Designing an antibody Fv against a FIMAH domain protein

The target is a FIMAH domain-containing protein from Bacillaceae, possibly just one domain of it. Its site spans helices and loops, with acidic side chains lying beside nonpolar ones.

Target sequence: MLNLFEGKEVFRDPTFINASYIKTLVEQFEEDGEIVNHGVARSLQAHLDTVVRFEKLEAAKRIVKHLQRFNKLLDKHKKDGLISEDAYNTLKTCTDSLIKKWQKDCNKDLGYQVDVE

Starting antibody: VH: EVQLLESGGGLVQPGGSLRLSCAASGFTISKYAMSWVRQAPGKGLEWVSAISAIRDKTYYADSVKGRFTISRDNSKNTLYLQMNSLRAEDTAVYYCVKGLEPGRYLGGSALESWGRGTTVTVSS VL: QSVLTQPPSVSEAPGQRVTIACSGSSSNSGYGEFSWYQQLPGKAPTLLIYYNNKRPSGVSDRFSGSKSGTSASLAISGLQSEDEADYYCAATANIEKPAVFGGGTKVTVL

The predicted pose of the binder on its target:
């Protein structure tokens, strides 16, 4: 298991980033008290569950759109002090990478797959 | 059985230092968030400091930031509070407190087990 | 600033029901998960209610908690003389202030 709390481990394997991976980050931040309460953690997990479903369908436009909504929620939670700076930065970095991955798929005329997962 | 036994309190002059210890038994402190909570004579409860279970992130009340340091020694199953630059308003009973669930929340919704406290008196 | 406000005291006759309010002043972030603590005279506090309405093993069902918005309430039904104590609510204000206590409420059994 990568050491998610040091930040450097998040960038070692960018090809493994998907919504399920981001869910494991949320669980680990919740377990160490970097998310203020269970309600906030459950809300973040519910959004990521939706993205997991869109990933199985390879629905690139829905993935990108919903991850952009997820980023707005992260911004609000940081502003409101509901998640730590470390949690915000780590989750945001991973989410942005996942958005870029699926935006490349949206730009292809022949399909959604540009890079190997 | 969970037990928390605080020690290291006493009488100290303003500007002095004390180190509180909390010997834990019946659970592994590295698995839980741990807190110090104090109560001045005749007053309510005031949260002082907390340490997270996994990353040992530390948190402090504004009134003690820069003067107090929370830490733990997992090999001794012991929580510490180093108190420096003590002031009269730091006079209180200090409680060691265990979080409710392993690796979870520092929050007030989860302060499960409390020690009997140790008394710190800061007086000239 | 995150402040939890409780009445300083409440009283009621034995067998009756008393409620204790715990109100957040201007904070909205972490006040969704409240806990309550009982402190008997001369004793350390003990956990009475967590996650708004859950009781630890060994706590009587005469104690119940509830939440509405950023406020919480503790109810004690069937009030008994051994319920005379100070009661504190607590919540997480935000990530940097993981525990904030109310000022406490002294319950007196008449």
């Amino acid at each position: 298991m990568l050491n998610l709390f040091e930040g450097k481990e998040v960038f070692r394997d960018p090809t493994f980033i998907n919504a399920s991976y981001i869910k494991t980050l949320v669980e680990q931040f919740e377990e160490d008290g970097e998310i203020v309460n269970h309600g906030v953690a459950r809300s973040l997990q519910a959004h990521l569950d939706t993205v997991v479903r869109f990933e199985k369908l390879e629905a690139a436009k829905r993935i990108v759109k919903h991850l952009q909504r997820f980023n707005k929620l992260l911004d609000k939670h940081k502003k409101d002090g509901l998640i730590s700076e470390d949690a915000y930065n780590t989750l945001k970095t991973c989410t942005d990478s996942l958005i870029k991955k699926w935006q490349k798929d949206c730009n292809k005329d022949l399909g959604y797959q540009v890079d190997v997962e | 059985e969970v037990q928390l036994l605080e020690s290291g309190g006493g009488l100290v002059q303003p500007g002095g230092s004390l180190r509180l210890s909390c010997a834990a038994s019946g659970f592994t402190i590295s698995k839980y968030a741990m807190s110090w909570v104090r109560q001045a004579p005749g007053k309510g409860l005031e949260w002082v400091s907390a340490i997270s279970a996994i990353r040992d992130k530390t948190y402090y009340a504004d009134s003690v930031k820069g003067r107090f340091t929370i830490s733990r020694d997992n090999s001794k199953n012991t929580l510490y509070l180093q108190m420096n630059s003590l002031r009269a308003e730091d006079t209180a009973v200090y409680y060691c407190v265990k979080g409710l669930e392993p690796g979870r929340y520092l929050g007030g919704s989860a302060l499960e087990s409390w020690g009997r406290g140790t008394t710190v008196t800061v007086s000239s | 600033q995150s402040v939890l406000t409780q009445p300083p005291s409440v009283s009621e006759a034995p067998g009756q029901r008393v409620t204790i309010a715990c109100s957040g002043s201007s904070s909205n972030s972490g006040y969704g998960e409240f806990s309550w603590y009982q402190q008997l005279p001369g004793k350390a506090p003990t956990l009475l209610i967590y996650y708004n309405n859950k009781r630890p093993s060994g706590v009587s069902d005469r104690f119940s908690g509830s939440k509405s918005g950023t406020s919480a309430s503790l109810a004690i039904s069937g009030l008994q003389s051994e319920d005379e104590a100070d009661y504190y609510c607590a919540a997480t204000a935000n990530i940097e202030k993981p525990a904030v206590f109310g000022g406490g409420t002294k319950v007196t059994v008449l």

Every structure and binding outcome here is computed; none is measured. Binder residues are marked HC (heavy chain) or LC (light chain) and numbered sequentially along each chain. At the start, HC CDR2 faces the acidic patch around target Asp32 and Glu34, while LC CDR3 rests against target Val36 and Gly81. Each candidate is compared with its parent, the best design so far.

Q: HC Arg55 contacts target Phe5 and Asp32 and forms salt bridges with Glu34 and Asp86; LC Gly30 grazes target Asn37. With tryptophan in place of HC Arg55 and isoleucine in place of LC Gly30, would the complex be more or less stable?

A: Much less stable, by prediction. No reliable binding arrangement emerges, possibly because the acidic patch loses a positive partner.

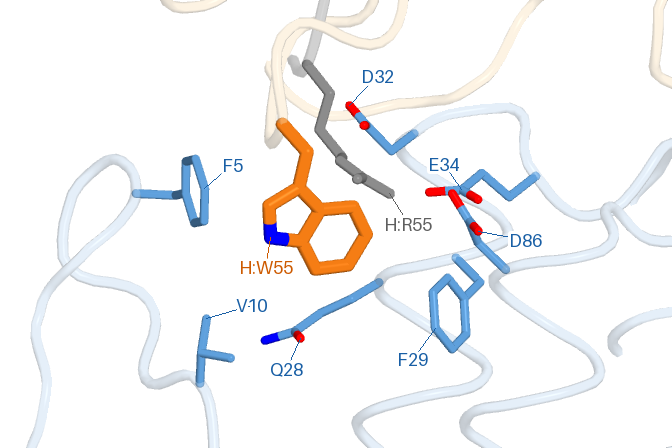
Tryptophan (orange) in place of HC Arg55 (gray), with target residues including Phe5, Asp32 and Glu34 (blue). The close-ups each come from a single predicted structure, whose polar contacts are dashed; the discussion ignores those that don't recur across predictions.

Q: LC Thr92 rests against target Val36. What is your estimate for binding with valine in its place and valine in place of the salt-bridging HC Arg55?

A: Binding weakens, by this estimate, and the contacts are uncertain. Valine offers neither arginine's charge nor threonine's hydroxyl, and either loss could matter.

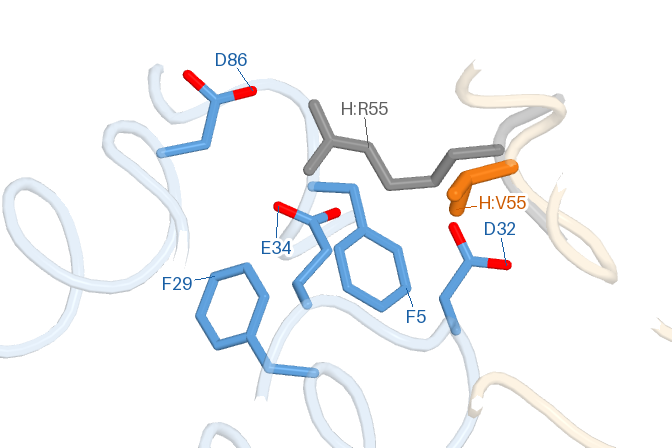
Valine in place of HC Arg55, overlaid on the parent's pose, with target Phe5, Asp32 and Glu34.

Q: At those same contacts, does tryptophan in place of both HC Arg55 and LC Thr92 improve affinity?

A: No, predicted affinity drops sharply. The candidate cannot be placed reliably; added bulk may compound the lost charge.

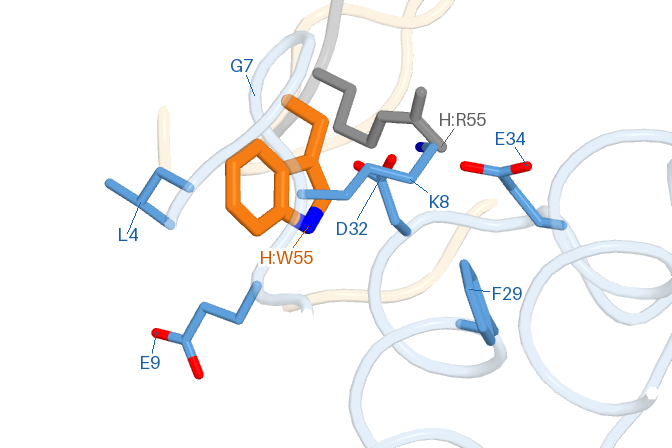
Tryptophan in place of HC Arg55, with target Phe29, Asp32 and Glu34.

Q: HC Tyr105 lies against target Val36 and Asn37, while LC Asn53 makes no lasting contact. Would glycine in place of HC Tyr105 and aspartate in place of LC Asn53 make the complex more or less stable?

A: More stable, as modelled, and this candidate becomes the parent. HC Gly105 forms a backbone-to-backbone hydrogen bond with target Glu30, while LC Asp53 still lacks a steady contact. Target Asp32 trades its hydrogen bonds with HC Ser52 and Ile54 for one with HC Tyr59 and a salt bridge with HC Arg55. Removing the ring may let the loops settle differently, though neither mutation is tested alone.

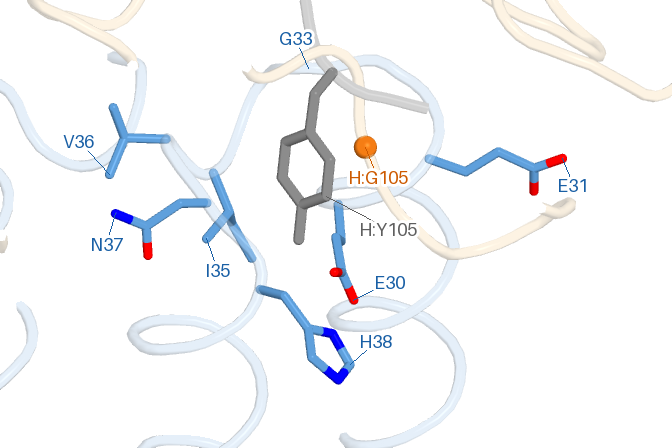
Glycine in place of HC Tyr105, with target Glu30, Val36 and Asn37.

Q: HC Gly108 has no steady contact, and LC Thr92 touches target Val36. Do alanine in place of HC Gly108 and asparagine in place of LC Thr92 strengthen, weaken or preserve binding?

A: They strengthen it, by this estimate, and both carry forward. LC Asn92 still touches target Val36 and now hydrogen-bonds to its backbone, a plausible source of the gain. HC Ala108 makes no lasting contact but could act indirectly. The HC Gly105 hydrogen bond disappears.

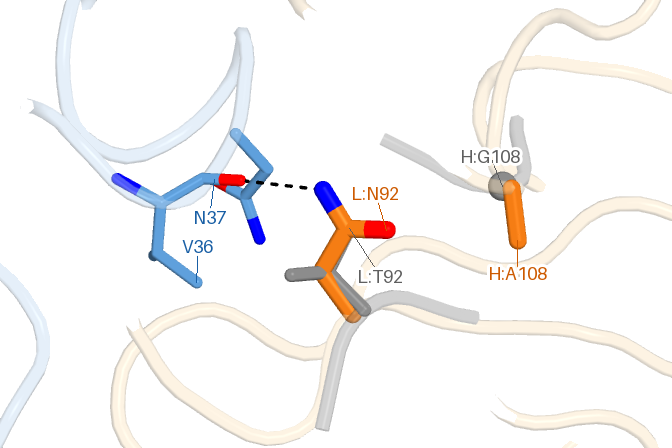
Asparagine in place of LC Thr92 and alanine in place of HC Gly108, with target Val36 and Asn37.

Q: HC Ser52 touches target Asp32, and LC Asn92 bonds to target Val36. Could you tell me whether asparagine in place of HC Ser52 and phenylalanine in place of LC Asn92 improve affinity?

A: No, computed affinity falls steeply, leaving no dependable structure. Phenylalanine's side chain cannot make that hydrogen bond, and either larger residue might crowd the interface.

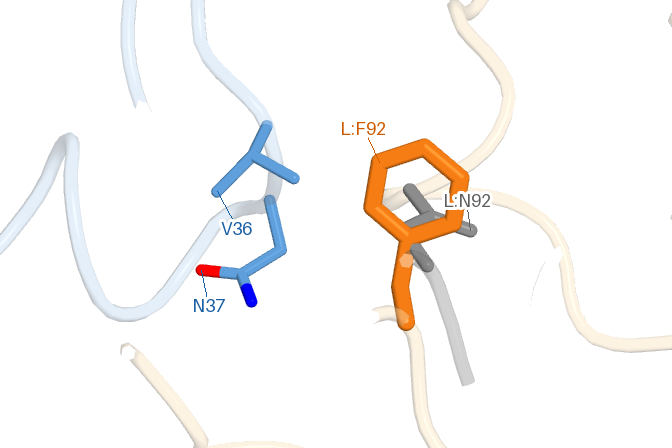
Phenylalanine in place of LC Asn92, with target Val36 and Asn37.

Q: HC Tyr59 hydrogen-bonds to the backbone of target Asp32 and Gly33; LC Tyr31 meets target Gly39, Val40 and Ser43. How would stability change with aspartate in place of HC Tyr59 and serine in place of LC Tyr31?

A: The complex is predicted to be far less stable, and its geometry is unclear. Likely costs are the lost aromatic surfaces and a negative charge beside the acidic patch.

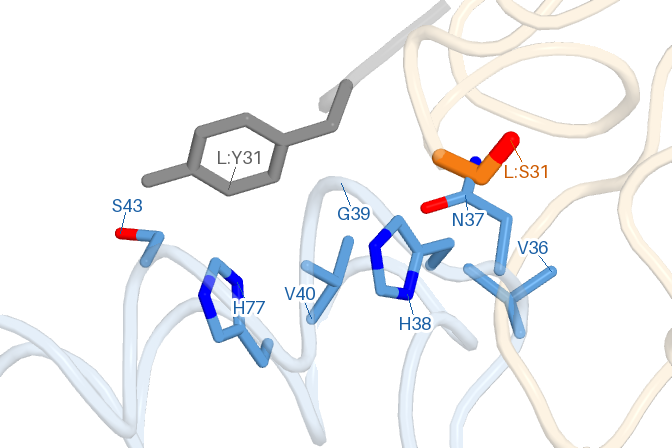
Serine in place of LC Tyr31, overlaid on the parent's pose, with target Gly39, Val40 and Ser43.

Q: HC Arg55 now forms salt bridges with target Glu31 and Asp32, and HC Gly103 brushes that same glutamate. What would you estimate for threonine in place of HC Arg55 and asparagine in place of HC Gly103?

A: Binding weakens greatly, by this estimate. No trustworthy arrangement appears, but uncharged threonine cannot keep the salt bridges, which may contribute.

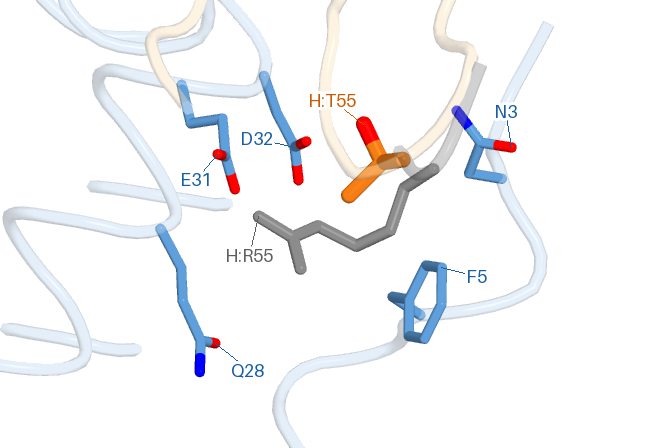
Threonine in place of HC Arg55, overlaid on the parent's pose, with target Glu31 and Asp32.

Q: HC Leu106 sits against target Gly33. Does lysine in its place, with serine in place of the salt-bridging HC Arg55, improve affinity?

A: No, expected affinity drops. HC Ser55 hydrogen-bonds to target Asp32, HC Lys106 only skims target Glu30, and the LC Gly30 backbone gains a hydrogen bond to target Asn37. These apparently fail to repay the lost salt bridges and packing.

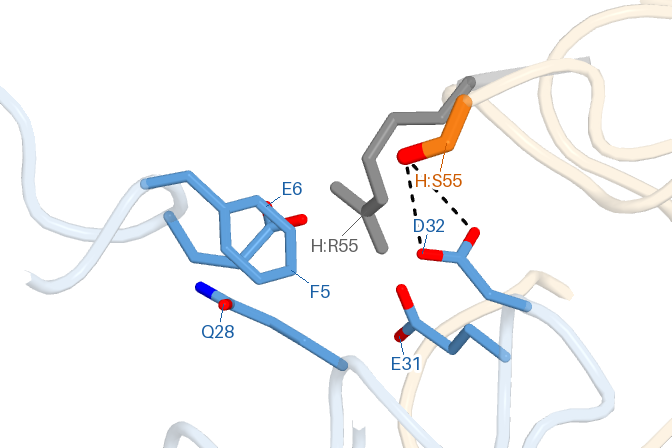
Serine in place of HC Arg55, with target Phe5, Glu31 and Asp32.

Q: HC Ser52 rests on target Asp32, and HC Tyr59 hydrogen-bonds to the target backbone there. Would aspartate in place of HC Ser52 and methionine in place of HC Tyr59 leave the complex more or less stable?

A: Far less stable, by prediction, with the contacts unresolved. The new aspartate probably repels target Asp32, and methionine lacks tyrosine's hydroxyl.

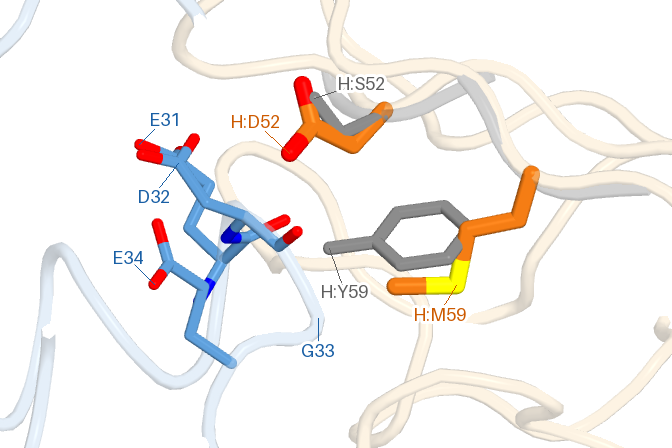
Methionine in place of HC Tyr59 and aspartate in place of HC Ser52, overlaid on the parent's pose, with target Asp32 and Gly33.

Q: HC Lys57 touches target Asp32 and forms a salt bridge with Glu34. LC Ile95 nestles between target residues 34–36 and 82–84. Do glycine in place of HC Lys57 and threonine in place of LC Ile95 strengthen, weaken or preserve binding?

A: They weaken it, by this estimate. HC Gly57 has no steady contact. LC Thr95 retains a backbone hydrogen bond to target Gly81 and much of the packing, but loses target Leu82 and Ser84. The missing salt bridge is a plausible cause.

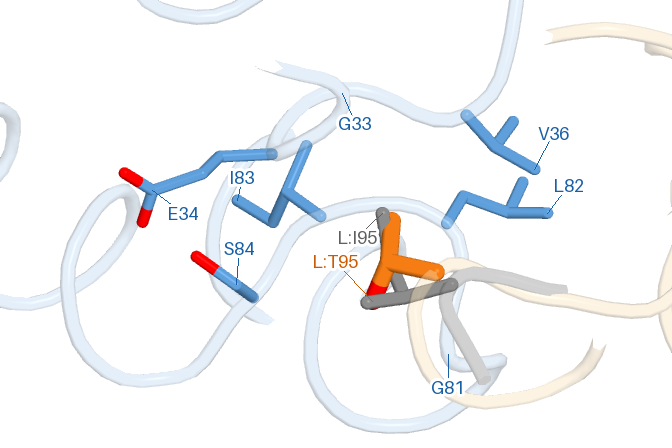
Threonine in place of LC Ile95, with target Val36, Gly81 and Ile83.

Q: HC Glu101 has no lasting contact. Does glycine in its place improve affinity when paired with threonine in place of LC Ile95, between those same target segments?

A: Yes, predicted affinity improves, and both mutations are kept. LC Thr95 holds all of isoleucine's contacts except target Ser84, and the LC Gly30 backbone hydrogen-bonds to target Asn37. HC Gly101 has no steady contact, but shedding a negative charge may suit this acidic site. The previous candidate's decline therefore probably comes from losing HC Lys57.

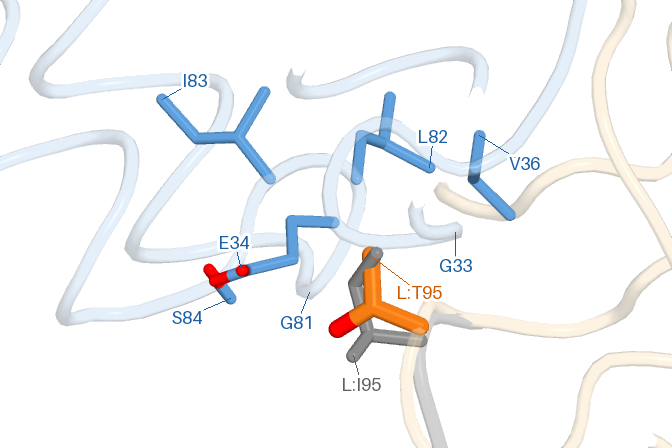
Threonine in place of LC Ile95, with target Val36, Gly81 and Leu82.

Q: HC Arg104 and HC Gly105 now just graze target Glu31 and Glu30, respectively. With isoleucine in place of HC Arg104 and leucine in place of HC Gly105, would the complex be more or less stable?

A: Much less stable, as modelled, with no reliable arrangement. Such light contacts do not explain the drop; lost charge or altered loop shape might.

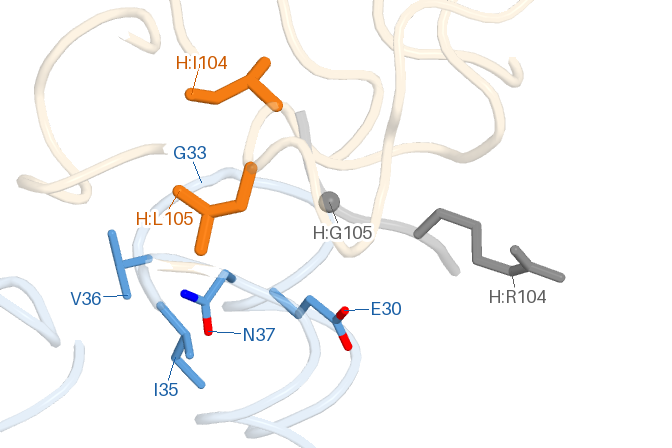
Leucine in place of HC Gly105 and isoleucine in place of HC Arg104, overlaid on the parent's pose, with target Glu30, Gly33 and Val36.

Q: The HC Gly103 backbone hydrogen-bonds to target Glu31, and LC Asn92 to the backbone of target Val36. What is your estimate for histidine in place of HC Gly103 and methionine in place of LC Asn92?

A: Predicted binding weakens greatly. HC His103 touches target Glu27 and LC Met92 touches target Val36, but both hydrogen bonds vanish, as does the salt bridge from HC Arg55 to target Glu31. Packing seems a poor substitute for these polar contacts.

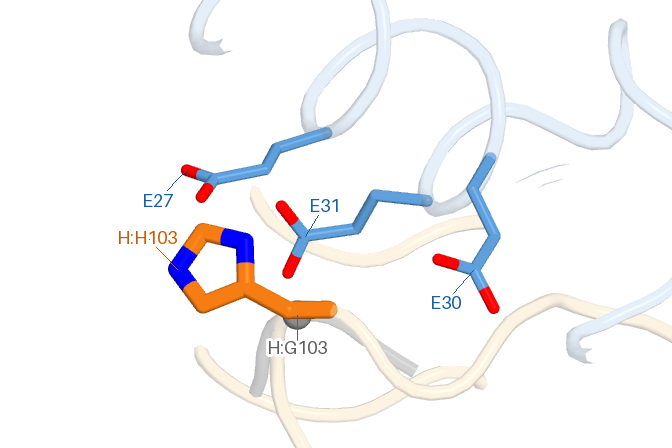
Histidine in place of HC Gly103, with target Glu27, Glu30 and Glu31.

The best design carries HC Gly101, Gly105 and Ala108 with LC Asp53, Asn92 and Thr95. It is predicted to bind far better than the starting antibody, and its interface is modelled with confidence.

Final antibody: VH: EVQLLESGGGLVQPGGSLRLSCAASGFTISKYAMSWVRQAPGKGLEWVSAISAIRDKTYYADSVKGRFTISRDNSKNTLYLQMNSLRAEDTAVYYCVKGLGPGRGLGASALESWGRGTTVTVSS VL: QSVLTQPPSVSEAPGQRVTIACSGSSSNSGYGEFSWYQQLPGKAPTLLIYYNDKRPSGVSDRFSGSKSGTSASLAISGLQSEDEADYYCAANANTEKPAVFGGGTKVTVL

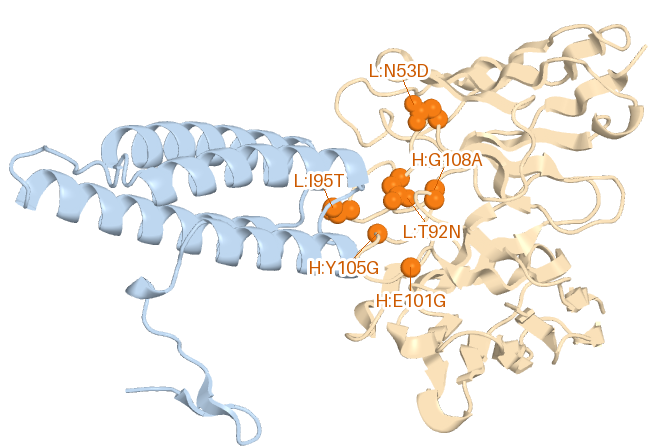
The final complex, with the target pale blue, the binder pale orange and the mutated side chains as orange spheres.

The predictions favor positive side chains at HC 55 and 57, facing target Glu31, Asp32 and Glu34, supported by a small serine at HC 52 and a hydrogen-bonding tyrosine at HC 59. In HC CDR3, they favor glycines at 101, 103 and 105, with Arg104 and Leu106 retained. On the light chain, they favor LC Asn92 for bonding to the backbone of target Val36, and a branched residue at LC 95, threonine or isoleucine, between the target loops. Because mutations come in pairs, each preference remains an inference. The changes to avoid, by these predictions, are removing the positive charges or contacting tyrosines at HC 59 and LC 31, placing acids beside target Asp32, and putting bulky side chains at LC 92 or HC 103 and 105.